Student: The target is SufU, a sulfur transfer protein of Fe-S cluster assembly from Pseudostreptobacillus hongkongensis. Its sequence is: MNLEKLYQQTILEYNRSDLKKEIDDPTDVERGHNPSCGDDLSLVLKIDGNKIVDASFLGNGCAISTASSAILVELIKDKDVDFAKKLVTAFFKMMKSESLTEDERNILGNSEILEITKDMPARIKCSTLSWHSLKVILEKY

The starting binder is a nanobody of 113 residues: QVQLQESGGGLVQPGGSLRLSCAASGTTFIVRGMGWYRQAPGKERELVASITNLGRTNYAESVEGRFTISRDNVKNTLYLQMNSLKPEDTAMYYCRDEYTKSWGQGTQVTVSS

The two are predicted to dock like this:
Amino acid sequence: MNLEKLYQQTILEYNRSDLKKEIDDPTDVERGHNPSCGDDLSLVLKIDGNKIVDASFLGNGCAISTASSAILVELIKDKDVDFAKKLVTAFFKMMKSESLTEDERNILGNSEILEITKDMPARIKCSTLSWHSLKVILEKY
Amino acid sequence: QVQLQESGGGLVQPGGSLRLSCAASGTTFIVRGMGWYRQAPGKERELVASITNLGRTNYAESVEGRFTISRDNVKNTLYLQMNSLKPEDTAMYYCRDEYTKSWGQGTQVTVSS
């Protein structure tokens, strides 16, 4: 299977996932809004001390922003804040075509497939939406 | 629901080899990151090897060069080829779907003379 086909299947599968849920007593909610495609997604976290004990997203998004948000919450749930900061840094380095170390590539996990969108102006805003929200949340910690 | 079933464990002498398999069902396997973990008695479960949906592999330092993780996306099967086995590799080995955080039931590997 080629890279484009794997990307398309990944988008479809993550849109079928049931990662949209409300979180009891969240510590952080950050809205992401993309007027170009009409995305309006909020990243919702529960952070206890140094640990992201729960993560979700709510609202309406296109297939790409929904799948990207689902991958993001999968990667950070049950991880500490320092890991999430490293993940966000690696992700934006990847999307800006900056050089990544092997460790940074490993941190990305399944989000590495989203690199395919970095040269697609219509898609990159959708694929980065919730990652910007995470960056804003993590600045408080 | 994702279901994972490990097999291929057993008793082997030091220096021997085993190949573990993990059959996955109830998932679109090809888009999943997967891992092998192990747990020795009295210890916490530790990562042995992982492979991403893009095929990027990562290994624990203690097994690098001796173990090889691979996936067969047609058969929906994850493999761990274990060569040059040592007594320290004795553990219950678990397959994991890194997306759902689901575990298999485990397969015992015992390395003893």
């Amino acid at each position: 299977m080629n890279l484009e086909k794997l990307y398309q299947q990944t988008i479809l599968e993550y849109n079928r996932s049931d990662l949209k849920k409300e979180i009891d007593d969240p510590t952080d909610v950050e809205r992401g809004h993309n007027p170009s495609c009409g995305d309006d997604l909020s990243l919702v976290l529960k952070i206890d001390g140094n640990k992201i004990v729960d993560a979700s997203f709510l609202g309406n998004g296109c297939a790409i922003s929904t799948a990207s948000s689902a991958i993001l919450v999968e990667l950070i749930k049950d991880k500490d804040v320092d890991f999430a900061k490293k993940l966000v840094t690696a992700f934006f380095k990847m999307m800006k075509s900056e050089s990544l170390t092997e460790d940074e590539r490993n941190i990305l996990g399944n989000s590495e497939i989203l690199e395919i969108t970095k040269d697609m102006p219509a898609r990159i805003k959708c694929s980065t939406l919730s990652w910007h929200s995470l960056k804003v949340i993590l600045e408080k910690y | 629901q994702v279901q994972l079933q490990e097999s291929g464990g057993g008793l082997v002498q030091p220096g021997g080899s085993l190949r573990l398999s993990c059959a996955a069902s109830g998932t679109t396997f090809i888009v999943r990151g997967m891992g092998w973990y192990r747990q020795a008695p009295g210890k916490e479960r530790e990562l042995v090897a992982s492979i991403t949906n893009l095929g990027r592999t990562n290994y624990a330092e203690s097994v690098e060069g001796r173990f090889t993780i691979s996936r067969d996306n047609v058969k929906n099967t994850l493999y761990l080829q274990m060569n040059s086995l040592k007594p320290e590799d004795t553990a219950m080995y678990y397959c994991r779907d890194e997306y759902t955080k689901s575990w298999g039931q485990g397969t015992q590997v015992t390395v003893s003379s």

Where does it sit?

Tutor: On a mostly helical surface, including target residues E13, N110 and E112. All structures and binding outcomes here come from computation, not measurement. Numbering runs sequentially along each chain, without an antibody scheme. Each trial mutates the nanobody and compares it with the reference, the best design so far.

Student: Is T to L at position 52 a help, a hindrance, or neither for binding?

Tutor: A predicted hindrance. In CDR2, T52 rests against the target's G109, while the leucine variant cannot be placed reliably. A larger, nonpolar side chain may fit poorly so near the target's backbone.

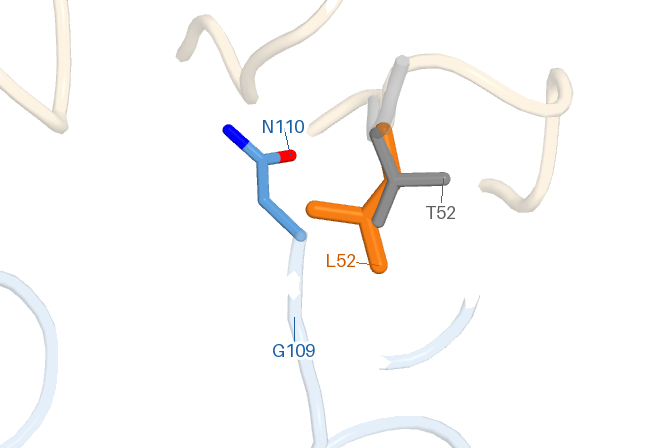
T to L at position 52, overlaid on the reference pose, with the old side chain gray, the new one orange, and target G109 and N110 blue. The close-ups each come from a single predicted structure, whose polar contacts are dashed; only those that persist from model to model count as bonds in the text.

Student: What is the expected effect of T to S at position 57?

Tutor: Essentially none is expected, so the reference stays. Both side chains only graze the target's N106 from CDR2, suggesting that threonine's methyl matters little. Elsewhere, binder Y99 gains contact with target S17, without evident benefit.

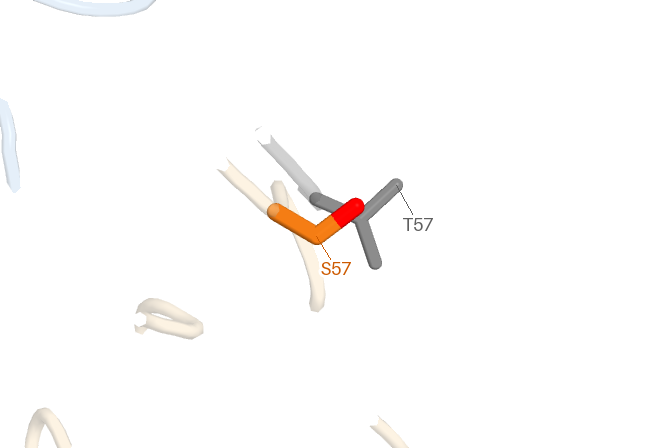
T to S at position 57, with no target residue near enough to draw.

Student: Does R to Y at position 56 make a weaker or stronger partner?

Tutor: Much weaker, the prediction says. In CDR2, R56 forms salt bridges with the target's E102 and E112, while lying against its like-charged R105. Tyrosine cannot form those bridges, which may be why no dependable pose emerges.

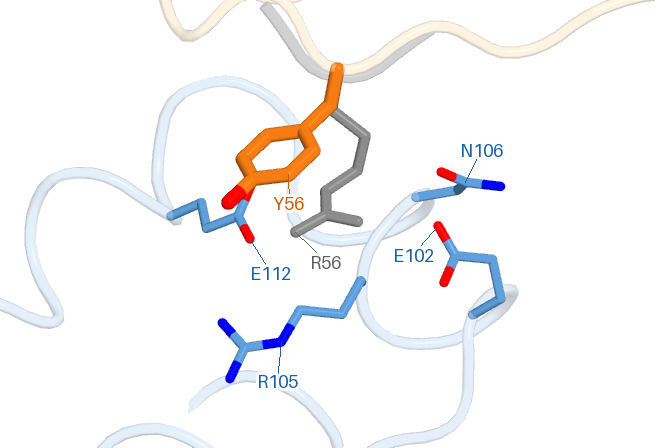
R to Y at position 56, overlaid on the reference pose beside target E102, R105 and E112.

Student: What is your verdict on N to G at position 53?

Tutor: A hindrance, as modelled. N53 in CDR2 nestles against target N110 and makes a backbone hydrogen bond with it. The variant's placement is uncertain; glycine probably sacrifices the packing and loosens the loop.

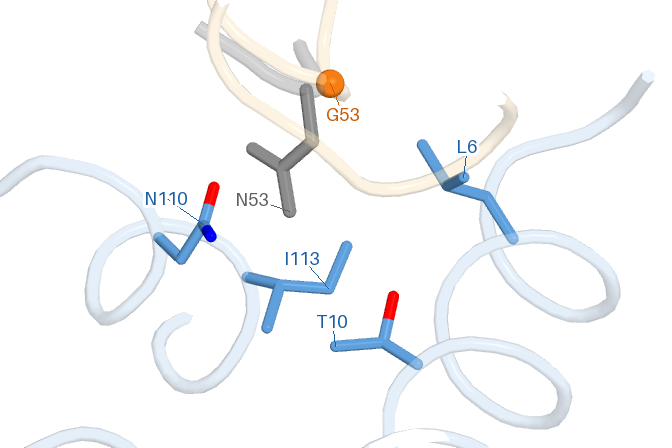
N to G at position 53, with target L6, T10, N110 and I113.

Student: What should R to Q at position 32 do to binding?

Tutor: It is expected to diminish it greatly. R32 in CDR1 lies against target E13 and forms a salt bridge with it. Glutamine is polar but neutral, so the lost charge could explain why the variant finds no convincing fit.

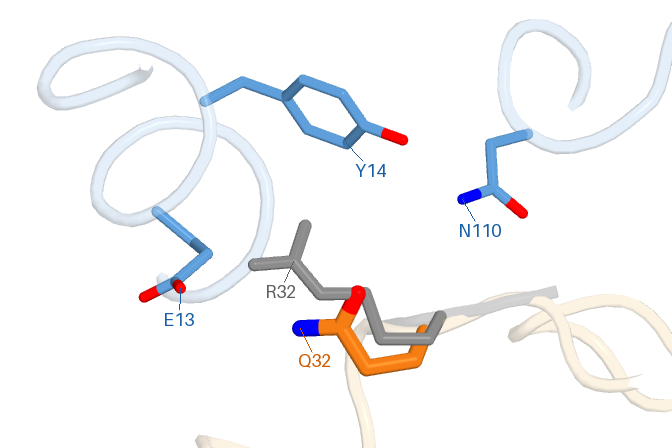
R to Q at position 32, with target E13, Y14 and N110.

Student: Is the variant with T to N at position 52 weaker or stronger?

Tutor: Stronger, by prediction, and it becomes the reference. Asparagine keeps the contact with target G109 and adds hydrogen bonds to that residue's backbone and to target E112. Its amide seems to reach partners that threonine's hydroxyl cannot. Binder N53 also gains a hydrogen bond to target T10, and binder R56 settles against E112.

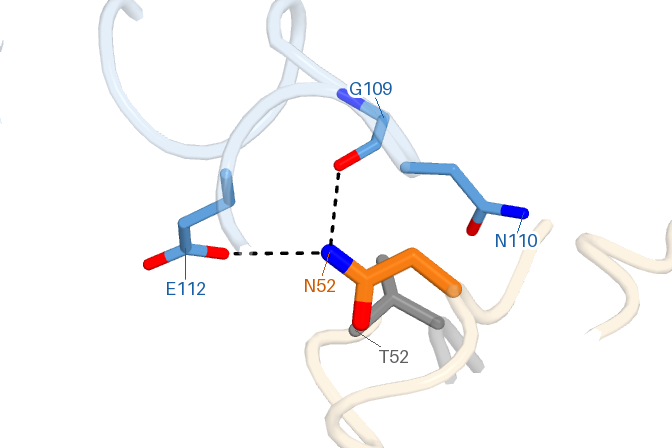
T to N at position 52, with target G109, N110 and E112.

Student: Does N to R at position 52 help, hinder, or neither?

Tutor: It is predicted to hinder badly. The amide that bonded to target G109 and E112 is gone, and no reliable pose remains. Arginine might complement E112 in charge, but is probably too long for this spot.

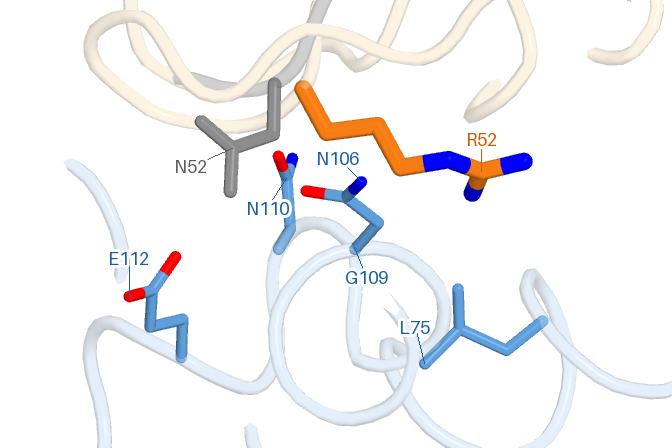
N to R at position 52, overlaid on the reference pose beside target G109, N110 and E112.

Student: What effect is expected from R to K at position 56?

Tutor: Much diminished binding is expected. R56 bridges target E102 and E112 and leans on target R105 and N106. Lysine keeps the charge, yet the variant has no clear placement. That suggests arginine's broad guanidinium group, with its several hydrogen bond donors, matters too.

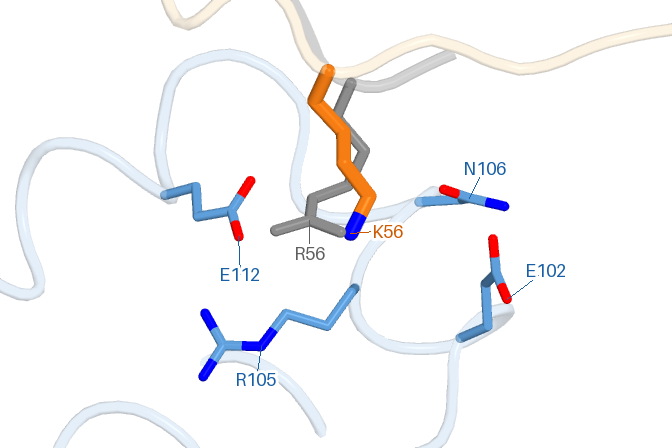
R to K at position 56, with target E102, R105, N106 and E112.

Student: Weaker or stronger with R to W at position 56?

Tutor: Far weaker, as computed, with no trustworthy pose. Tryptophan offers a broad, flat surface, but that apparently cannot replace the salt bridges to target E102 and E112.

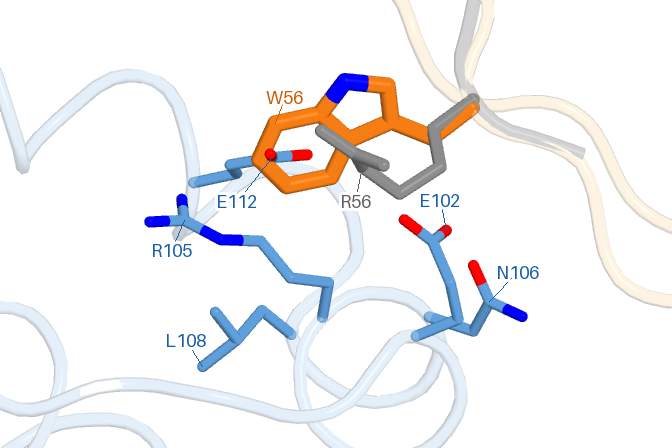
R to W at position 56, overlaid on the reference pose beside target E102, R105, L108 and E112.

Student: Is R to I at position 56 a help or a hindrance?

Tutor: A large predicted hindrance, and the complex is again poorly defined. Short, branched and nonpolar, isoleucine presumably offers nothing to the two target glutamates that arginine engages.

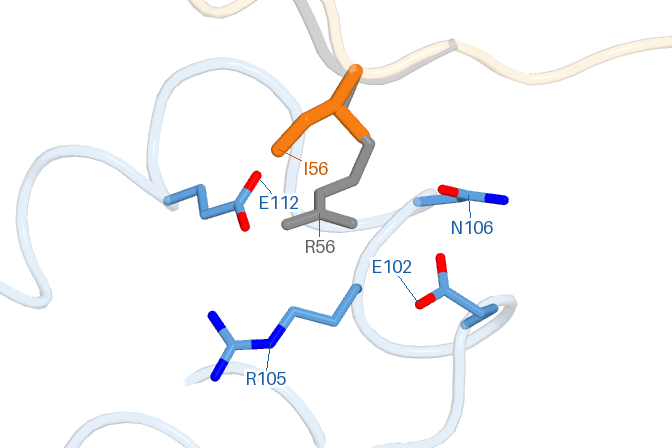
R to I at position 56, overlaid on the reference pose beside target E102, R105 and E112.

Student: How should R to M at position 32 affect binding?

Tutor: It is expected to diminish it. In this reference R32 only brushes target E13 and N110, so the contacts do not readily explain why the variant lacks a settled pose. Methionine, like glutamine, is neutral, so attraction to E13 may count even at a distance.

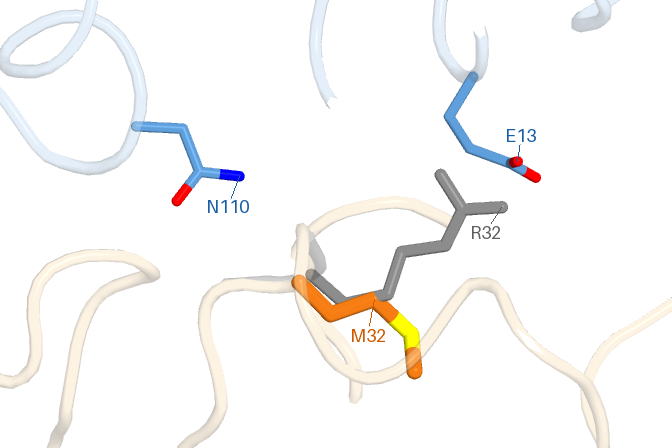
R to M at position 32, with target E13 and N110.

Student: Does K to R at position 101 give a weaker or stronger partner?

Tutor: Neither, by this prediction, so lysine stays. In CDR3, K101 hydrogen bonds to the backbone of target E74. Arginine keeps that, adds packing and a hydrogen bond to the backbone at target K77, and forms a salt bridge with target D78. Both sit near the target's like-charged K79. Meanwhile binder N53 loses its bond to target T10, perhaps offsetting the gains.

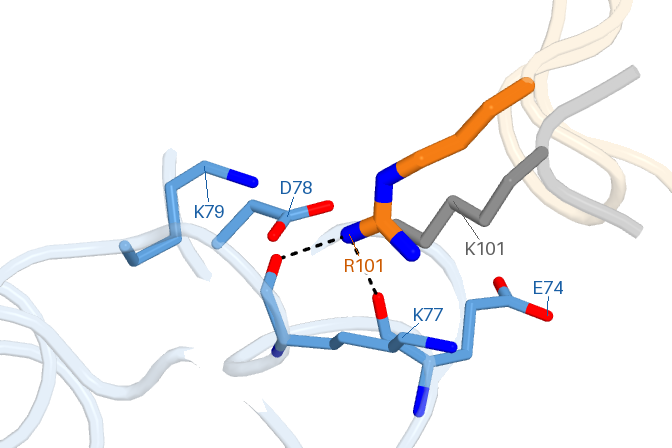
K to R at position 101, with target E74, K77, D78 and K79.

Student: Your verdict on R to Y at position 96: help, hindrance, or neither?

Tutor: A modelled hindrance. R96 in CDR3 has no lasting contact with the target, and the variant cannot be positioned with confidence, so contacts give no explanation. An effect on loop shape or overall charge is possible.

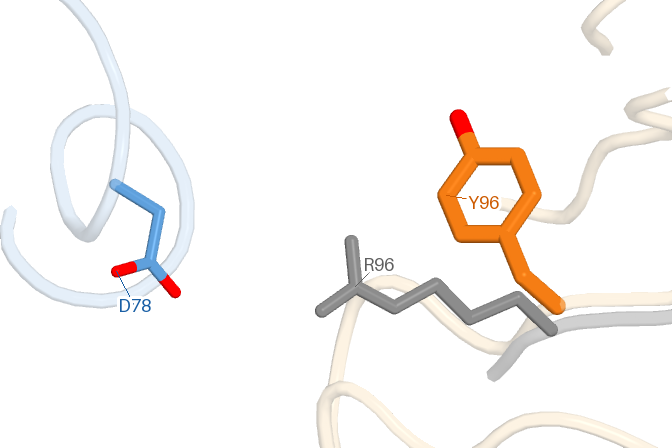
R to Y at position 96, with target D78.

Student: What is the expected effect of I to R at position 30?

Tutor: It is expected to enhance binding greatly, and it joins N52 in the reference. In CDR1, I30 was touching only target M1, whereas arginine lies against both M1 and L6. Its long hydrocarbon stem may cover these nonpolar residues while its charged tip stays in water. Still, isoleucine reached both in the starting design, so that contact hardly explains the whole gain.

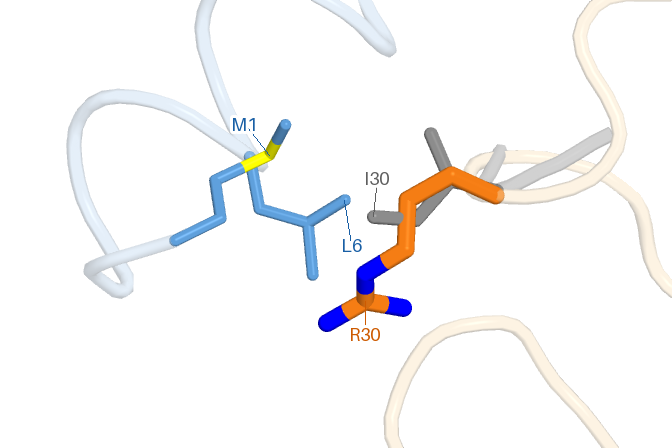
I to R at position 30, with target M1 and L6.

Student: Is the nanobody weaker or stronger with T to I at position 28?

Tutor: Much weaker, according to the prediction. T28 in CDR1 touches target E13 and hydrogen bonds to it. Isoleucine keeps the contact but has no hydroxyl, probably leaving the carboxylate short of a partner. Binder N53 also loses its bond to target T10. New contacts from binder R32, N58 and Y99 to target E13, N106 and S17, respectively, evidently do not compensate.

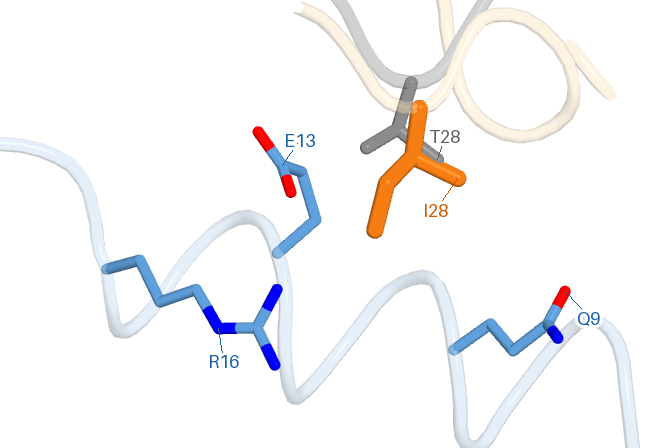
T to I at position 28, with target Q9, E13 and R16.

Student: On the present reference, does K to R at position 101 help, hinder, or neither?

Tutor: It is predicted to help, and is carried forward. Lysine's hydrogen bond to the backbone of target E74 gives way to a salt bridge with target D78 and packing against target K77, despite that residue's like charge. This time the binder carries R30, and its N53 keeps the bond to target T10. That may let the salt bridge pay off, though the cause of the difference is uncertain.

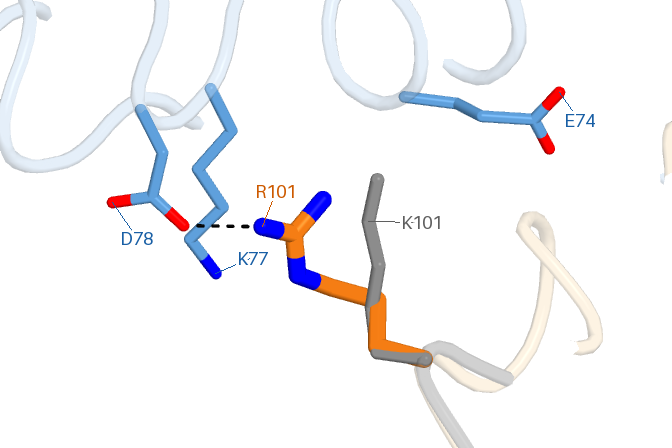
K to R at position 101, with target E74, K77 and D78.

Student: What should I expect from R to E at position 56?

Tutor: A steep fall in predicted binding, with no credible pose. Glutamate might suit the target's R105, but it puts negative charge where arginine paired with target E102 and E112, and repulsion likely dominates.

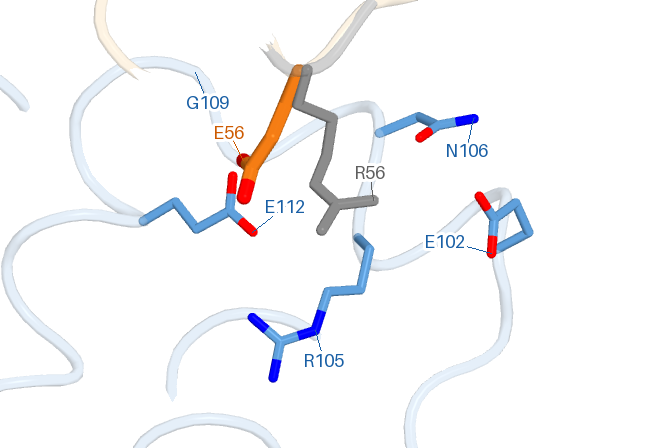
R to E at position 56, overlaid on the reference pose beside target E102, R105 and E112.

Student: Does G to A at position 33 make a weaker or stronger partner?

Tutor: Stronger, as modelled, so it enters the reference. Glycine in CDR1 skims target N110, and alanine only skims N110 and target E74, too little to explain the gain. The methyl group may steady the loop by restricting its backbone.

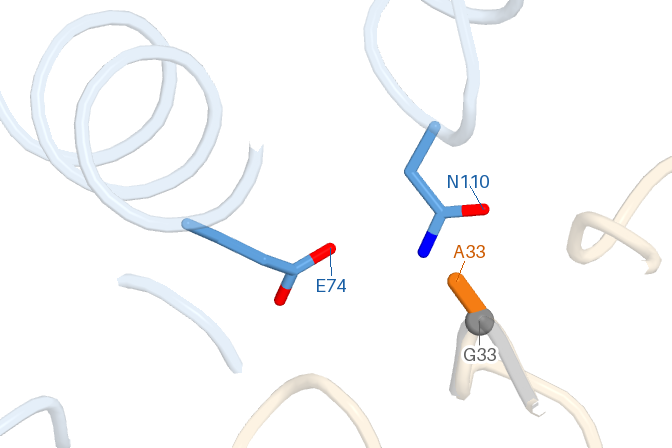
G to A at position 33, with target E74 and N110.

Student: Which design is best overall?

Tutor: The one combining I to R at position 30, G to A at position 33, T to N at position 52 and K to R at position 101. It is predicted to bind far better than the start, with a confidently modelled interface. Its sequence is: QVQLQESGGGLVQPGGSLRLSCAASGTTFRVRAMGWYRQAPGKERELVASINNLGRTNYAESVEGRFTISRDNVKNTLYLQMNSLKPEDTAMYYCRDEYTRSWGQGTQVTVSS

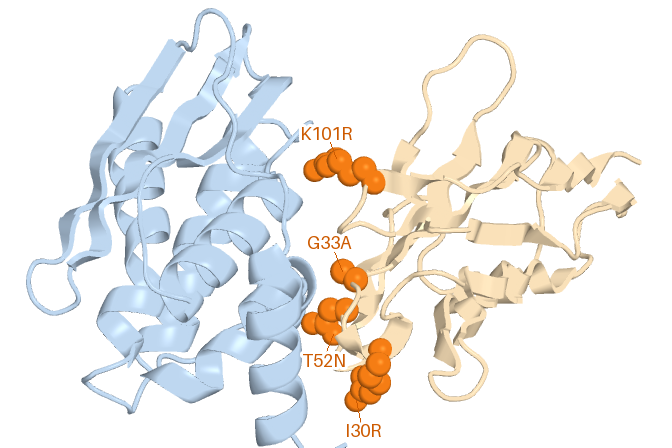
The whole final complex, with the target pale blue, the binder pale orange, and side chains that differ from the start as orange spheres.

Student: So what does this target want from a binder?

Tutor: The predictions favor well-matched partners for its acidic residues. In CDR2, that means arginine at position 56, spanning target E102 and E112, and asparagine at position 52, bonding to E112 and the backbone of target G109. In CDR1, they favor the hydroxyl of T28 and the charge of R32 for target E13. In CDR3, R101 pairs with target D78 and, in the final design, also bonds to the backbone of target E74, though its advantage appears only in the later background.

They also favor arginine at position 30 against target M1 and L6, alanine over glycine at position 33, and asparagine at position 53 beside target T10 and N110. Binder V31, L54 and Y99 supply further packing, but no trial tests them.

The predictions argue against leucine or arginine at position 52, glycine at 53 and tyrosine at 96, and against removing the hydroxyl at 28 or the charge at 32. Most consistently, they disfavor replacing the binder's R56, where even lysine fares far worse.